# Designing a minibinder for probable cold shock protein A

The surface that this binder covers on probable cold shock protein A centres on a patch of aromatic side chains carried on β-strands. Around it lie a short helix with polar groups, a loop bearing a lysine, and another loop with both acidic and basic residues. The binder is a helical miniprotein of 84 residues.

Target sequence: MALGTVKWFNSEKGYGFIATDGGPDVFVHYSAIQMEGFRTLSEGDRVEFEVQAGRDGRSQASDVRKP

Starting binder: SPRMKKKEILEMMVDLALKLVEKTKGNPEKYAKAMRLLMVVATMLSAAEESEEEVEVEEVLFEVGKQGVPPEIRKELQKELEKQ

Computed backbone of the complex, before any changes:
């Protein structure tokens, strides 16, 4: 479980980035967002998520939810 | 190939990757590959947002491959770019 703050999210294109404390920004696609209704995020939202790390060190968020 | 802003190339690649993600939702293996492409090109675009660097499309495609994007989805991206 990781914690971060939404840096930006493009609701038309359905992707954005989560800022983490001391780490690289983490990519998020709308399909990883766990919420009822319209899956979107706003700049400044605090979120909990899981990190899916690639072999090259790049990461994407999964199971993204508001606390 | 002509040189153009890296940012503009990456914007086209993000748009194409978004379409591939939607197109492949019915095939988990292809969907995962398309999602990795989207993550890579979106990350590269974020890094290039303040840059006026000009490059050839082939240079960006090579970099995408070095970032671990599988060959079959890179070839699909290249094919779609040639239609532009």
């Amino acid at each position: 479980m990781a914690l971060g703050t939404v840096k930006w999210f493009n609701s038309e294109k359905g992707y954005g980035f989560i800022a983490t404390d001391g780490g690289p920004d983490v990519f998020v696609h709308y399909s990883a967002i766990q919420m009822e209704g319209f899956r979107t995020l706003s700049e400044g939202d605090r979120v909990e998520f899981e990190v899916q790390a690639g072999r090259d060190g790049r990461s994407q968020a999964s199971d993204v939810r508001k606390p | 190939s002509p040189r153009m802003k890296k940012k503009e190339i990456l914007e086209m690649m993000v748009d194409l990757a978004l379409k591939l993600v939607e197109k492949t939702k019915g095939n988990p293996e292809k969907y995962a590959k398309a999602m990795r492409l989207l993550m890579v090109v979106a990350t590269m675009l974020s890094a290039a947002e303040e840059s006026e660097e000009e490059v050839e499309v082939e240079e960006v495609l090579f970099e995408v491959g070095k970032q671990g994007v599988p060959p079959e989805i890179r070839k699909e991206l290249q094919k779609e770019l040639e239609k532009q």

Every structure and every change in binding described here comes from computation, not from measurement.

In the starting model, the binder's first helix lies against target Lys13 and Tyr15, while binder Glu22 and Lys25 hydrogen-bond to target Tyr30. The second helix crosses the target's Tyr15, Phe17, Phe27 and His29. Both it and the third helix reach the target loop carrying Asp56 and Arg58. Each variant is made from the current lead, the best design so far, and judged against it.

## Variant 1: M39T/A47E

Binder Met39, in the second helix, rests against target Phe27, Arg58, Ser59 and Gln60. Binder Ala47, further along, makes no lasting contact. Is the M39T/A47E variant predicted to bind less well than the starting design?

Result: No; better binding is predicted, and this variant becomes the current lead. Binder Thr39 stays against target Phe27 and Gln60, while binder Glu47 forms a salt bridge with target Arg58. Binder Thr43 and Met44 now meet that arginine too, and binder Arg36 hydrogen-bonds to its backbone, though binder Ala42 leaves target Phe17. The new charge and the shorter side chain may together settle the target loop, but their contributions cannot be separated.

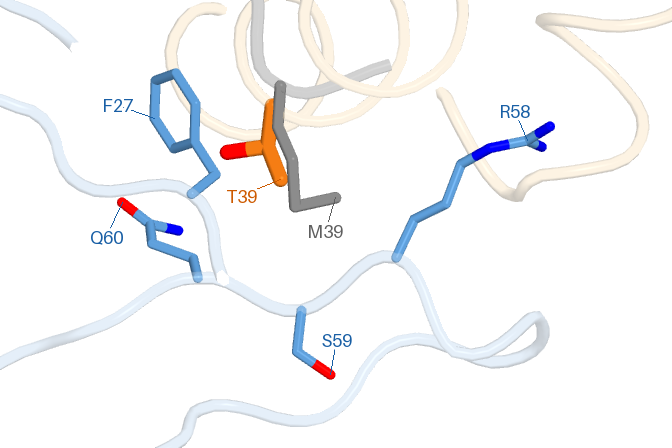
M39T beside target Phe27, Arg58, Ser59 and Gln60, with the old side chain in gray, the new one in orange and target residues in blue. Only one of the repeated predictions is pictured each time, with dashes for its possible hydrogen bonds; the text counts only contacts that most of the models share.

## Variant 2: L18I/A42L

Binder Leu18, in the first helix, touches target Lys13 and Tyr15, and binder Ala42, in the second, sits against target Tyr15 and Phe27. Is any binding penalty predicted from L18I/A42L?

Result: Yes, a large one. The variant cannot be placed reliably on the target, so its contacts are unknown. Leucine may be too bulky where alanine fits against the rings, although the altered branching at binder position 18 could also matter.

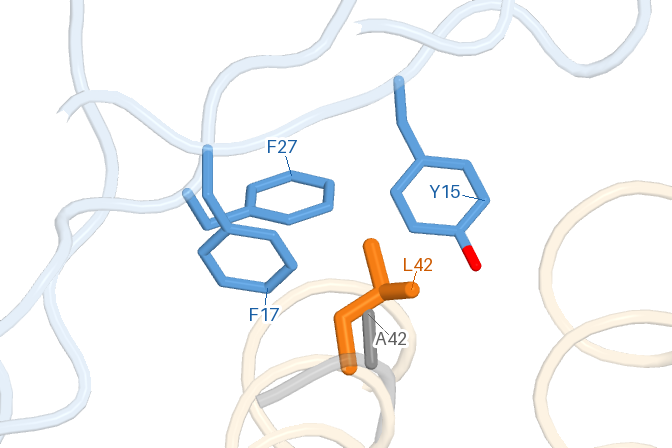
A42L laid onto the earlier design's pose, with target Tyr15, Phe17 and Phe27.

## Variant 3: T39S

Binder Thr39 lies against target Phe27 and Gln60. Is T39S expected to be good or bad for binding?

Result: Bad, by a wide margin. Binder Ser39 retains target Phe27 but not Gln60. Binder Arg36 loses its bonds to target Asp56 and Arg58, and binder Met44 also parts from the target arginine. Serine lacks only threonine's methyl group, which suggests that this methyl fills space that helps keep neighbouring contacts in place.

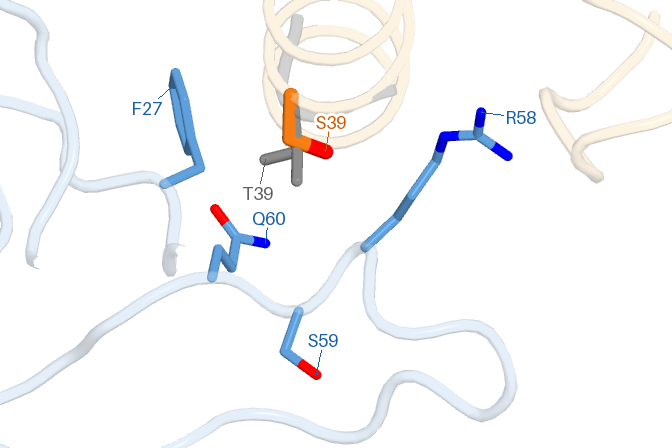
T39S with target Phe27, Arg58, Ser59 and Gln60.

## Variant 4: Y31H/A42Y/E47Q

Along the binder's second helix, Tyr31 hydrogen-bonds to target Ser31, Ala42 meets target Tyr15 and Phe27, and Glu47 pairs with target Arg58. Which label fits the prediction for Y31H/A42Y/E47Q: beneficial, detrimental or neutral?

Result: Detrimental, and strongly so. No dependable model of the complex emerges. A tyrosine at binder position 42 plausibly crowds the aromatic patch, but the lost charge and the shorter ring at position 31 may share the blame.

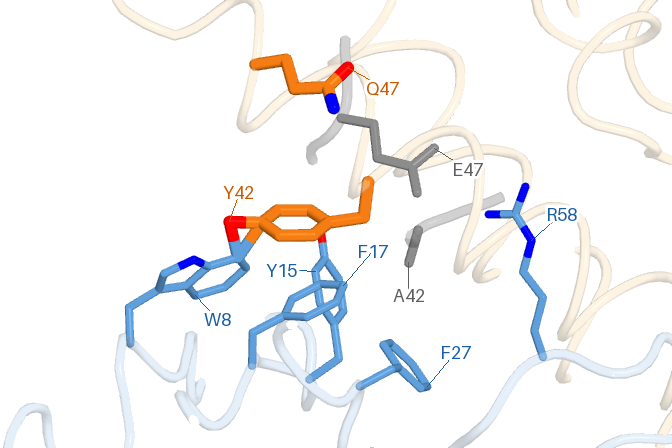
A42Y and E47Q with target Trp8, Tyr15, Phe17, Phe27 and Arg58.

## Variant 5: M44Q

Binder Met44, in the second helix, leans on target Arg58. Does M44Q leave predicted binding unchanged?

Result: No, predicted binding goes down. Binder Gln44 only grazes target Arg58, binder Arg36 loses its hydrogen bond to that residue's backbone, and binder Gln67 comes away from target Asp56. Methionine's flexible, nonpolar chain probably lies along an arginine better than a polar amide does.

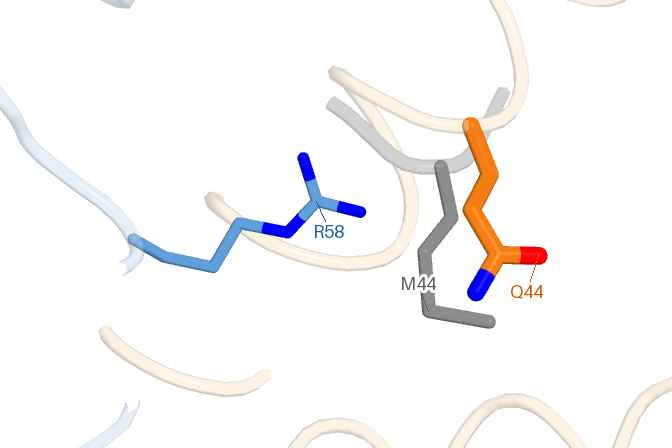
M44Q beside target Arg58.

## Variant 6: L18D

Binder Leu18 nestles against target Lys13 and Tyr15. Does L18D strengthen or weaken the modelled complex?

Result: It is predicted to weaken it greatly. Binder Asp18 scarcely reaches target Lys13 and no longer covers target Tyr15. Farther off, binder Arg36 loses its salt bridge, and binder Gln67 shifts its packing from target Asp56 to Arg58. An acid near a lysine can look attractive, yet this spot appears to need a nonpolar side chain against the ring and the lysine's carbon stem.

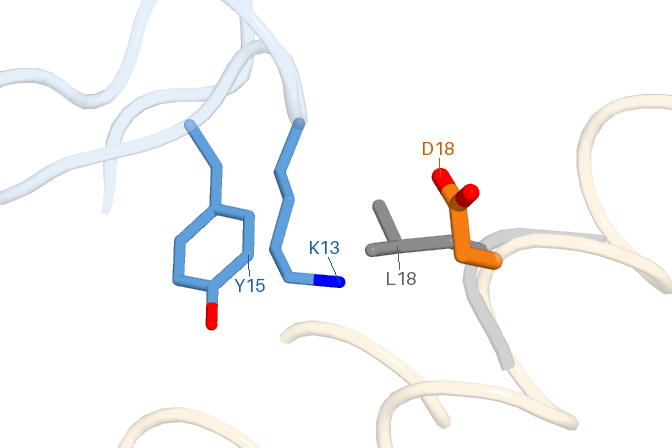
L18D with target Lys13 and Tyr15.

## Variant 7: K25A/T39M/T43S

Binder Lys25, in a loop, hydrogen-bonds to target Tyr30. Binder Thr39 touches target Phe27 and Gln60, and binder Thr43 touches target Phe17 and Arg58. Is the K25A/T39M/T43S variant expected to bind less well than the current lead?

Result: Yes, it is predicted to have weaker binding. Binder Ala25 gives up target Tyr30, and binder Ser43 gives up target Phe17, which binder Ala42 now meets. Binder Met39 regains target Arg58, while binder Arg36 and Met44 lose their hold on it. Methionine may compete with its neighbours for the arginine, though the other edits could equally explain the decline.

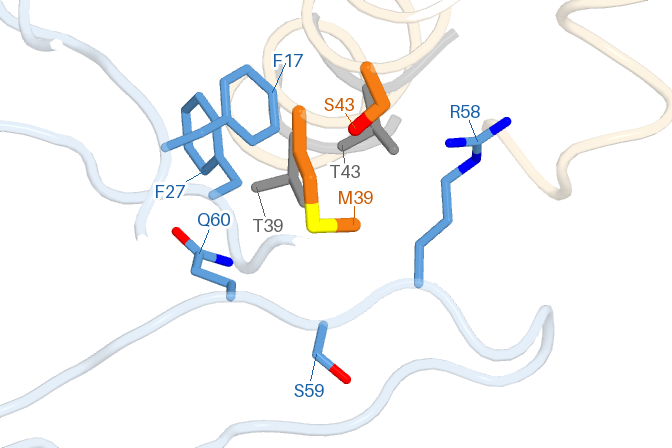
T39M and T43S with target Phe17, Phe27, Arg58, Ser59 and Gln60.

## Variant 8: D15Y/E47Q

Binder Asp15, in the first helix, forms a salt bridge with target Lys13, as binder Glu47 does with target Arg58. Is any binding penalty expected from D15Y/E47Q?

Result: Yes, a heavy one. The binder's new tyrosine finds no stable partner, and its Gln47 holds target Arg58 by a hydrogen bond alone. Binder Arg36 loses its salt bridge and binder Met44 its packing, while binder Gln67 shifts toward target Arg58. Removing charge pairing at both ends of the interface is the likely cause.

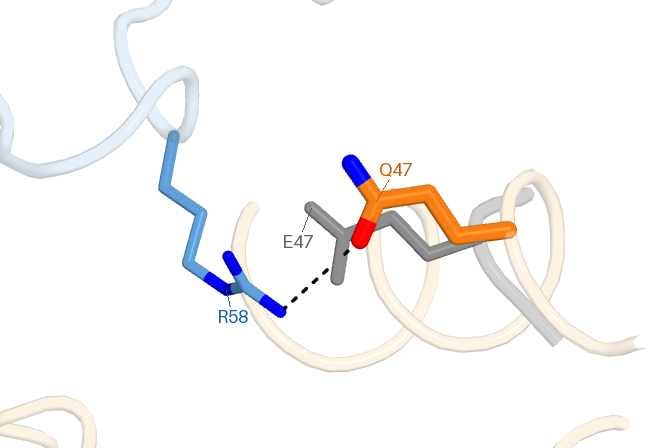
E47Q beside target Arg58.

## Variant 9: E47I

The carboxylate of binder Glu47 pairs with target Arg58. Is E47I good or bad for computed binding?

Result: Very bad. Binder Ile47 does not engage the target. Binder Met44 and Gln67 lose their packing against the target loop, although binder Ala42 picks up target Phe17. Because this edit stands alone, it is the clearest sign that the glutamate matters, probably by anchoring the arginine.

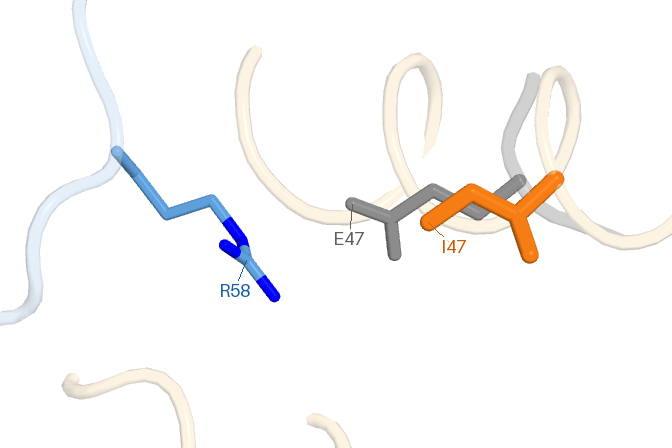
E47I beside target Arg58.

## Variant 10: R36K

Binder Arg36, in the second helix, makes a salt bridge with target Asp56 and a hydrogen bond to the backbone of target Arg58. Is R36K predicted to be beneficial, detrimental or neutral?

Result: Detrimental. Binder Lys36 merely brushes target Gly54 and Asp56, and binder Met44 and Gln67 again lose their packing. Positive charge alone seems insufficient, since lysine lacks arginine's reach and its broad array of hydrogen-bond donors.

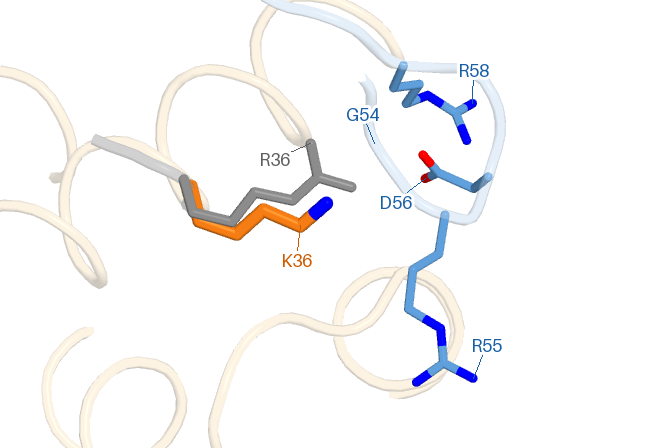
R36K with target Gly54, Arg55, Asp56 and Arg58.

## Variant 11: K6R/V57A/F62K

Lys6 lies in the binder's first helix, and Val57 and Phe62 in its third. None is in regular contact with the target. Does K6R/V57A/F62K leave predicted binding unchanged?

Result: No, predicted binding goes up, and these edits are carried forward into the current lead. The new side chains also stay clear of the target, so the contacts do not explain the gain.

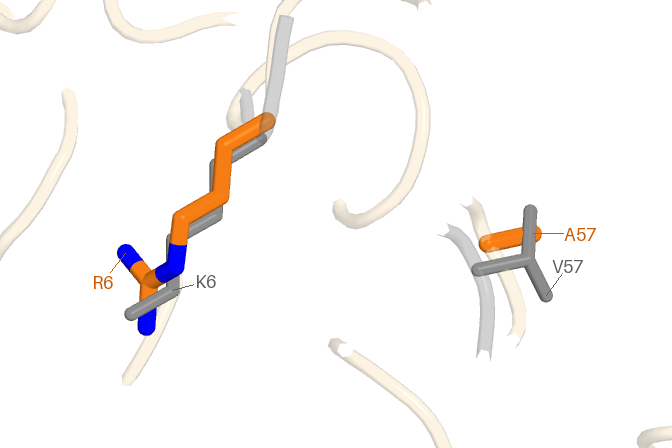
K6R and V57A, with no target residue close enough to be drawn.

## Variant 12: E8D/Q67K

Binder Glu8, in the first helix, has no consistent target partner. Binder Gln67, in the third, rests on target Asp56 and hydrogen-bonds to target Arg58. Is E8D/Q67K expected to strengthen or weaken the complex?

Result: It is expected to weaken it. Binder Lys67 lies against target Arg58, bringing like charges together. That repulsion probably outweighs new contacts of binder Val40 with target Arg58 and binder Ala42 with target Phe17, although an effect of E8D cannot be excluded.

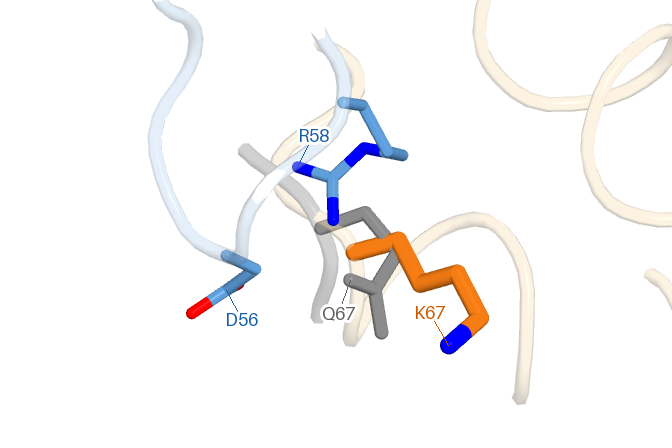
Q67K with target Asp56 and Arg58.

## Variant 13: Q67A

Binder Gln67 touches target Asp56 and offers its amide to target Arg58. Is the Q67A variant predicted to bind less well than the current lead?

Result: No; it is predicted to bind better, and Q67A joins the current lead. Binder Ala67 still touches target Asp56, though the hydrogen bond is gone. That bond may not repay the cost of immobilizing and dehydrating a glutamine, and alanine also suits a helix well.

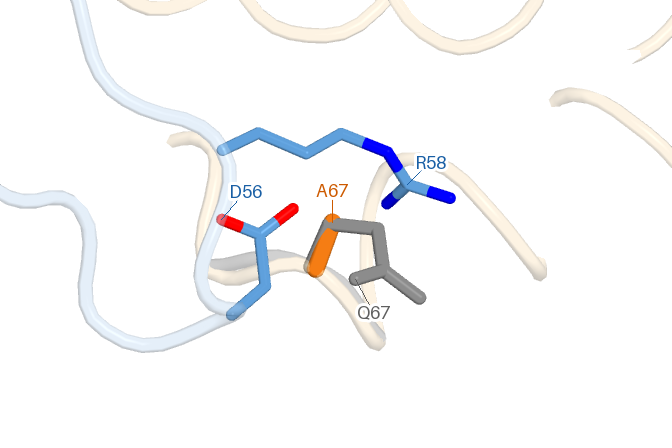
Q67A with target Asp56 and Arg58.

## Variant 14: L38F/A67V

Binder Leu38, in the second helix, sits against target Phe27, and binder Ala67 against target Asp56. Is there any computed binding penalty from L38F/A67V?

Result: Yes, a penalty. Binder Phe38 spreads across target Tyr15, Phe27 and His29, but binder Leu18 loses target Tyr15. Binder Val67 stays on target Asp56. The larger ring may displace a useful neighbour, or the branched valine may suit its helix less well than alanine.

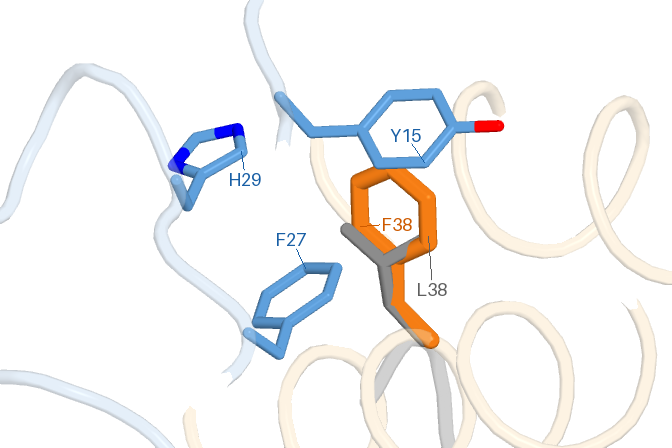
L38F with target Tyr15, Phe27 and His29.

## Variant 15: M35R

Binder Met35, in the second helix, lies across target His29. Is M35R good or bad for predicted binding?

Result: Bad, and severely so. Binder Arg35 keeps the contact with target His29 and adds hydrogen bonds to target Ser31 and Gln60, so contacts alone do not account for the drop. Partly burying a charge may cost more than those bonds return.

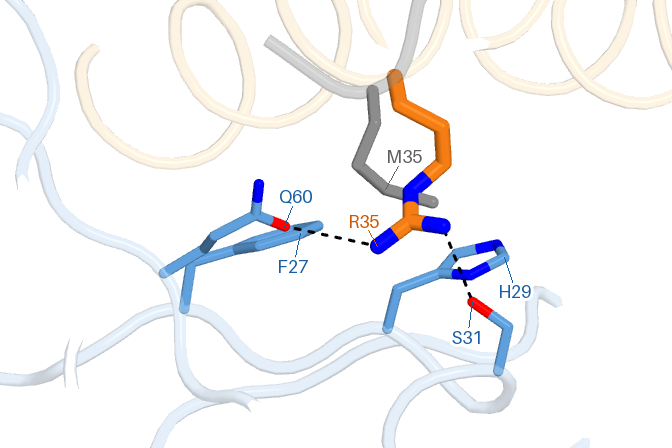
M35R with target Phe27, His29, Ser31 and Gln60.

## Variant 16: L16V/V64L/K66E

Leu16 in the binder's first helix, and Val64 and Lys66 in its third, make no sustained contact with the target. Which label fits the prediction for L16V/V64L/K66E: beneficial, detrimental or neutral?

Result: Neutral, with binding predicted to be about the same, so the current lead stays. The replacements do not engage the target either, which may be why they are tolerated.

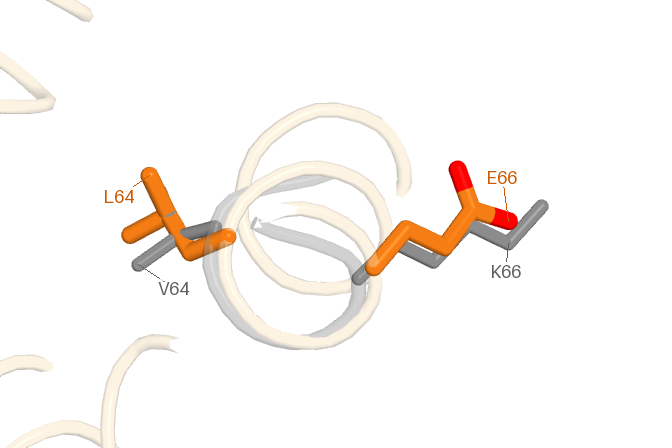
K66E and V64L, with no target residue near enough to be drawn.

## The final design

The best design overall is variant 13, which carries K6R/M39T/A47E/V57A/F62K/Q67A. It is predicted to bind far better than the starting design, and its interface is modelled with confidence.

Final binder: SPRMKRKEILEMMVDLALKLVEKTKGNPEKYAKAMRLLTVVATMLSEAEESEEEVEAEEVLKEVGKAGVPPEIRKELQKELEKQ

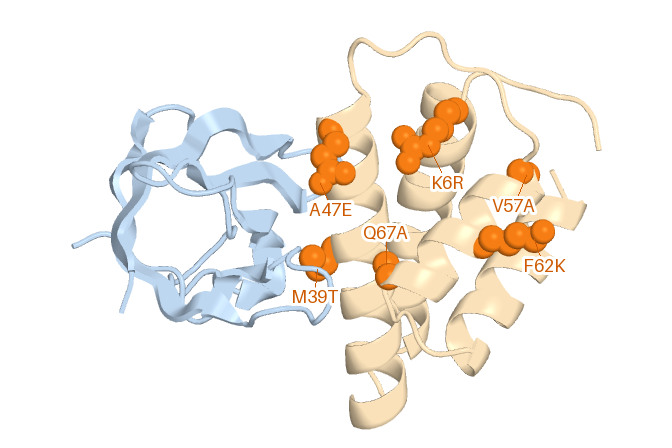
The whole final complex, with the target in pale blue, the binder in pale orange and the side chains that differ from the start as orange spheres.

## What this target wants from a binder

Over the aromatic patch, the predictions favor closely fitting, uncharged binder side chains: Leu18 against target Lys13 and Tyr15, Met35 on target His29, and Thr39 against target Phe27 and Gln60. Binder Leu38 and the small Ala42 also seem worth keeping, though that evidence comes from combined edits.

At the target's charged loop, they favor binder Glu47 paired with target Arg58, binder Met44 alongside it, and binder Arg36 spanning target Asp56 and the loop backbone. A small alanine is preferred at binder position 67. Around the rim, the final model keeps binder Asp15 paired with target Lys13, and hydrogen bonds from binder Glu22, Lys25 and Tyr31 to the target's short helix, although none of these is tested alone.

The predictions argue against an acid at binder position 18, arginine at 35, lysine at 36, serine at 39, glutamine at 44 and loss of the acid at 47. Less certainly, they disfavor added bulk at 38 or 42 and a positive charge at 67. Throughout, they favor side chains of suitable size and charge over ones that simply make more contacts.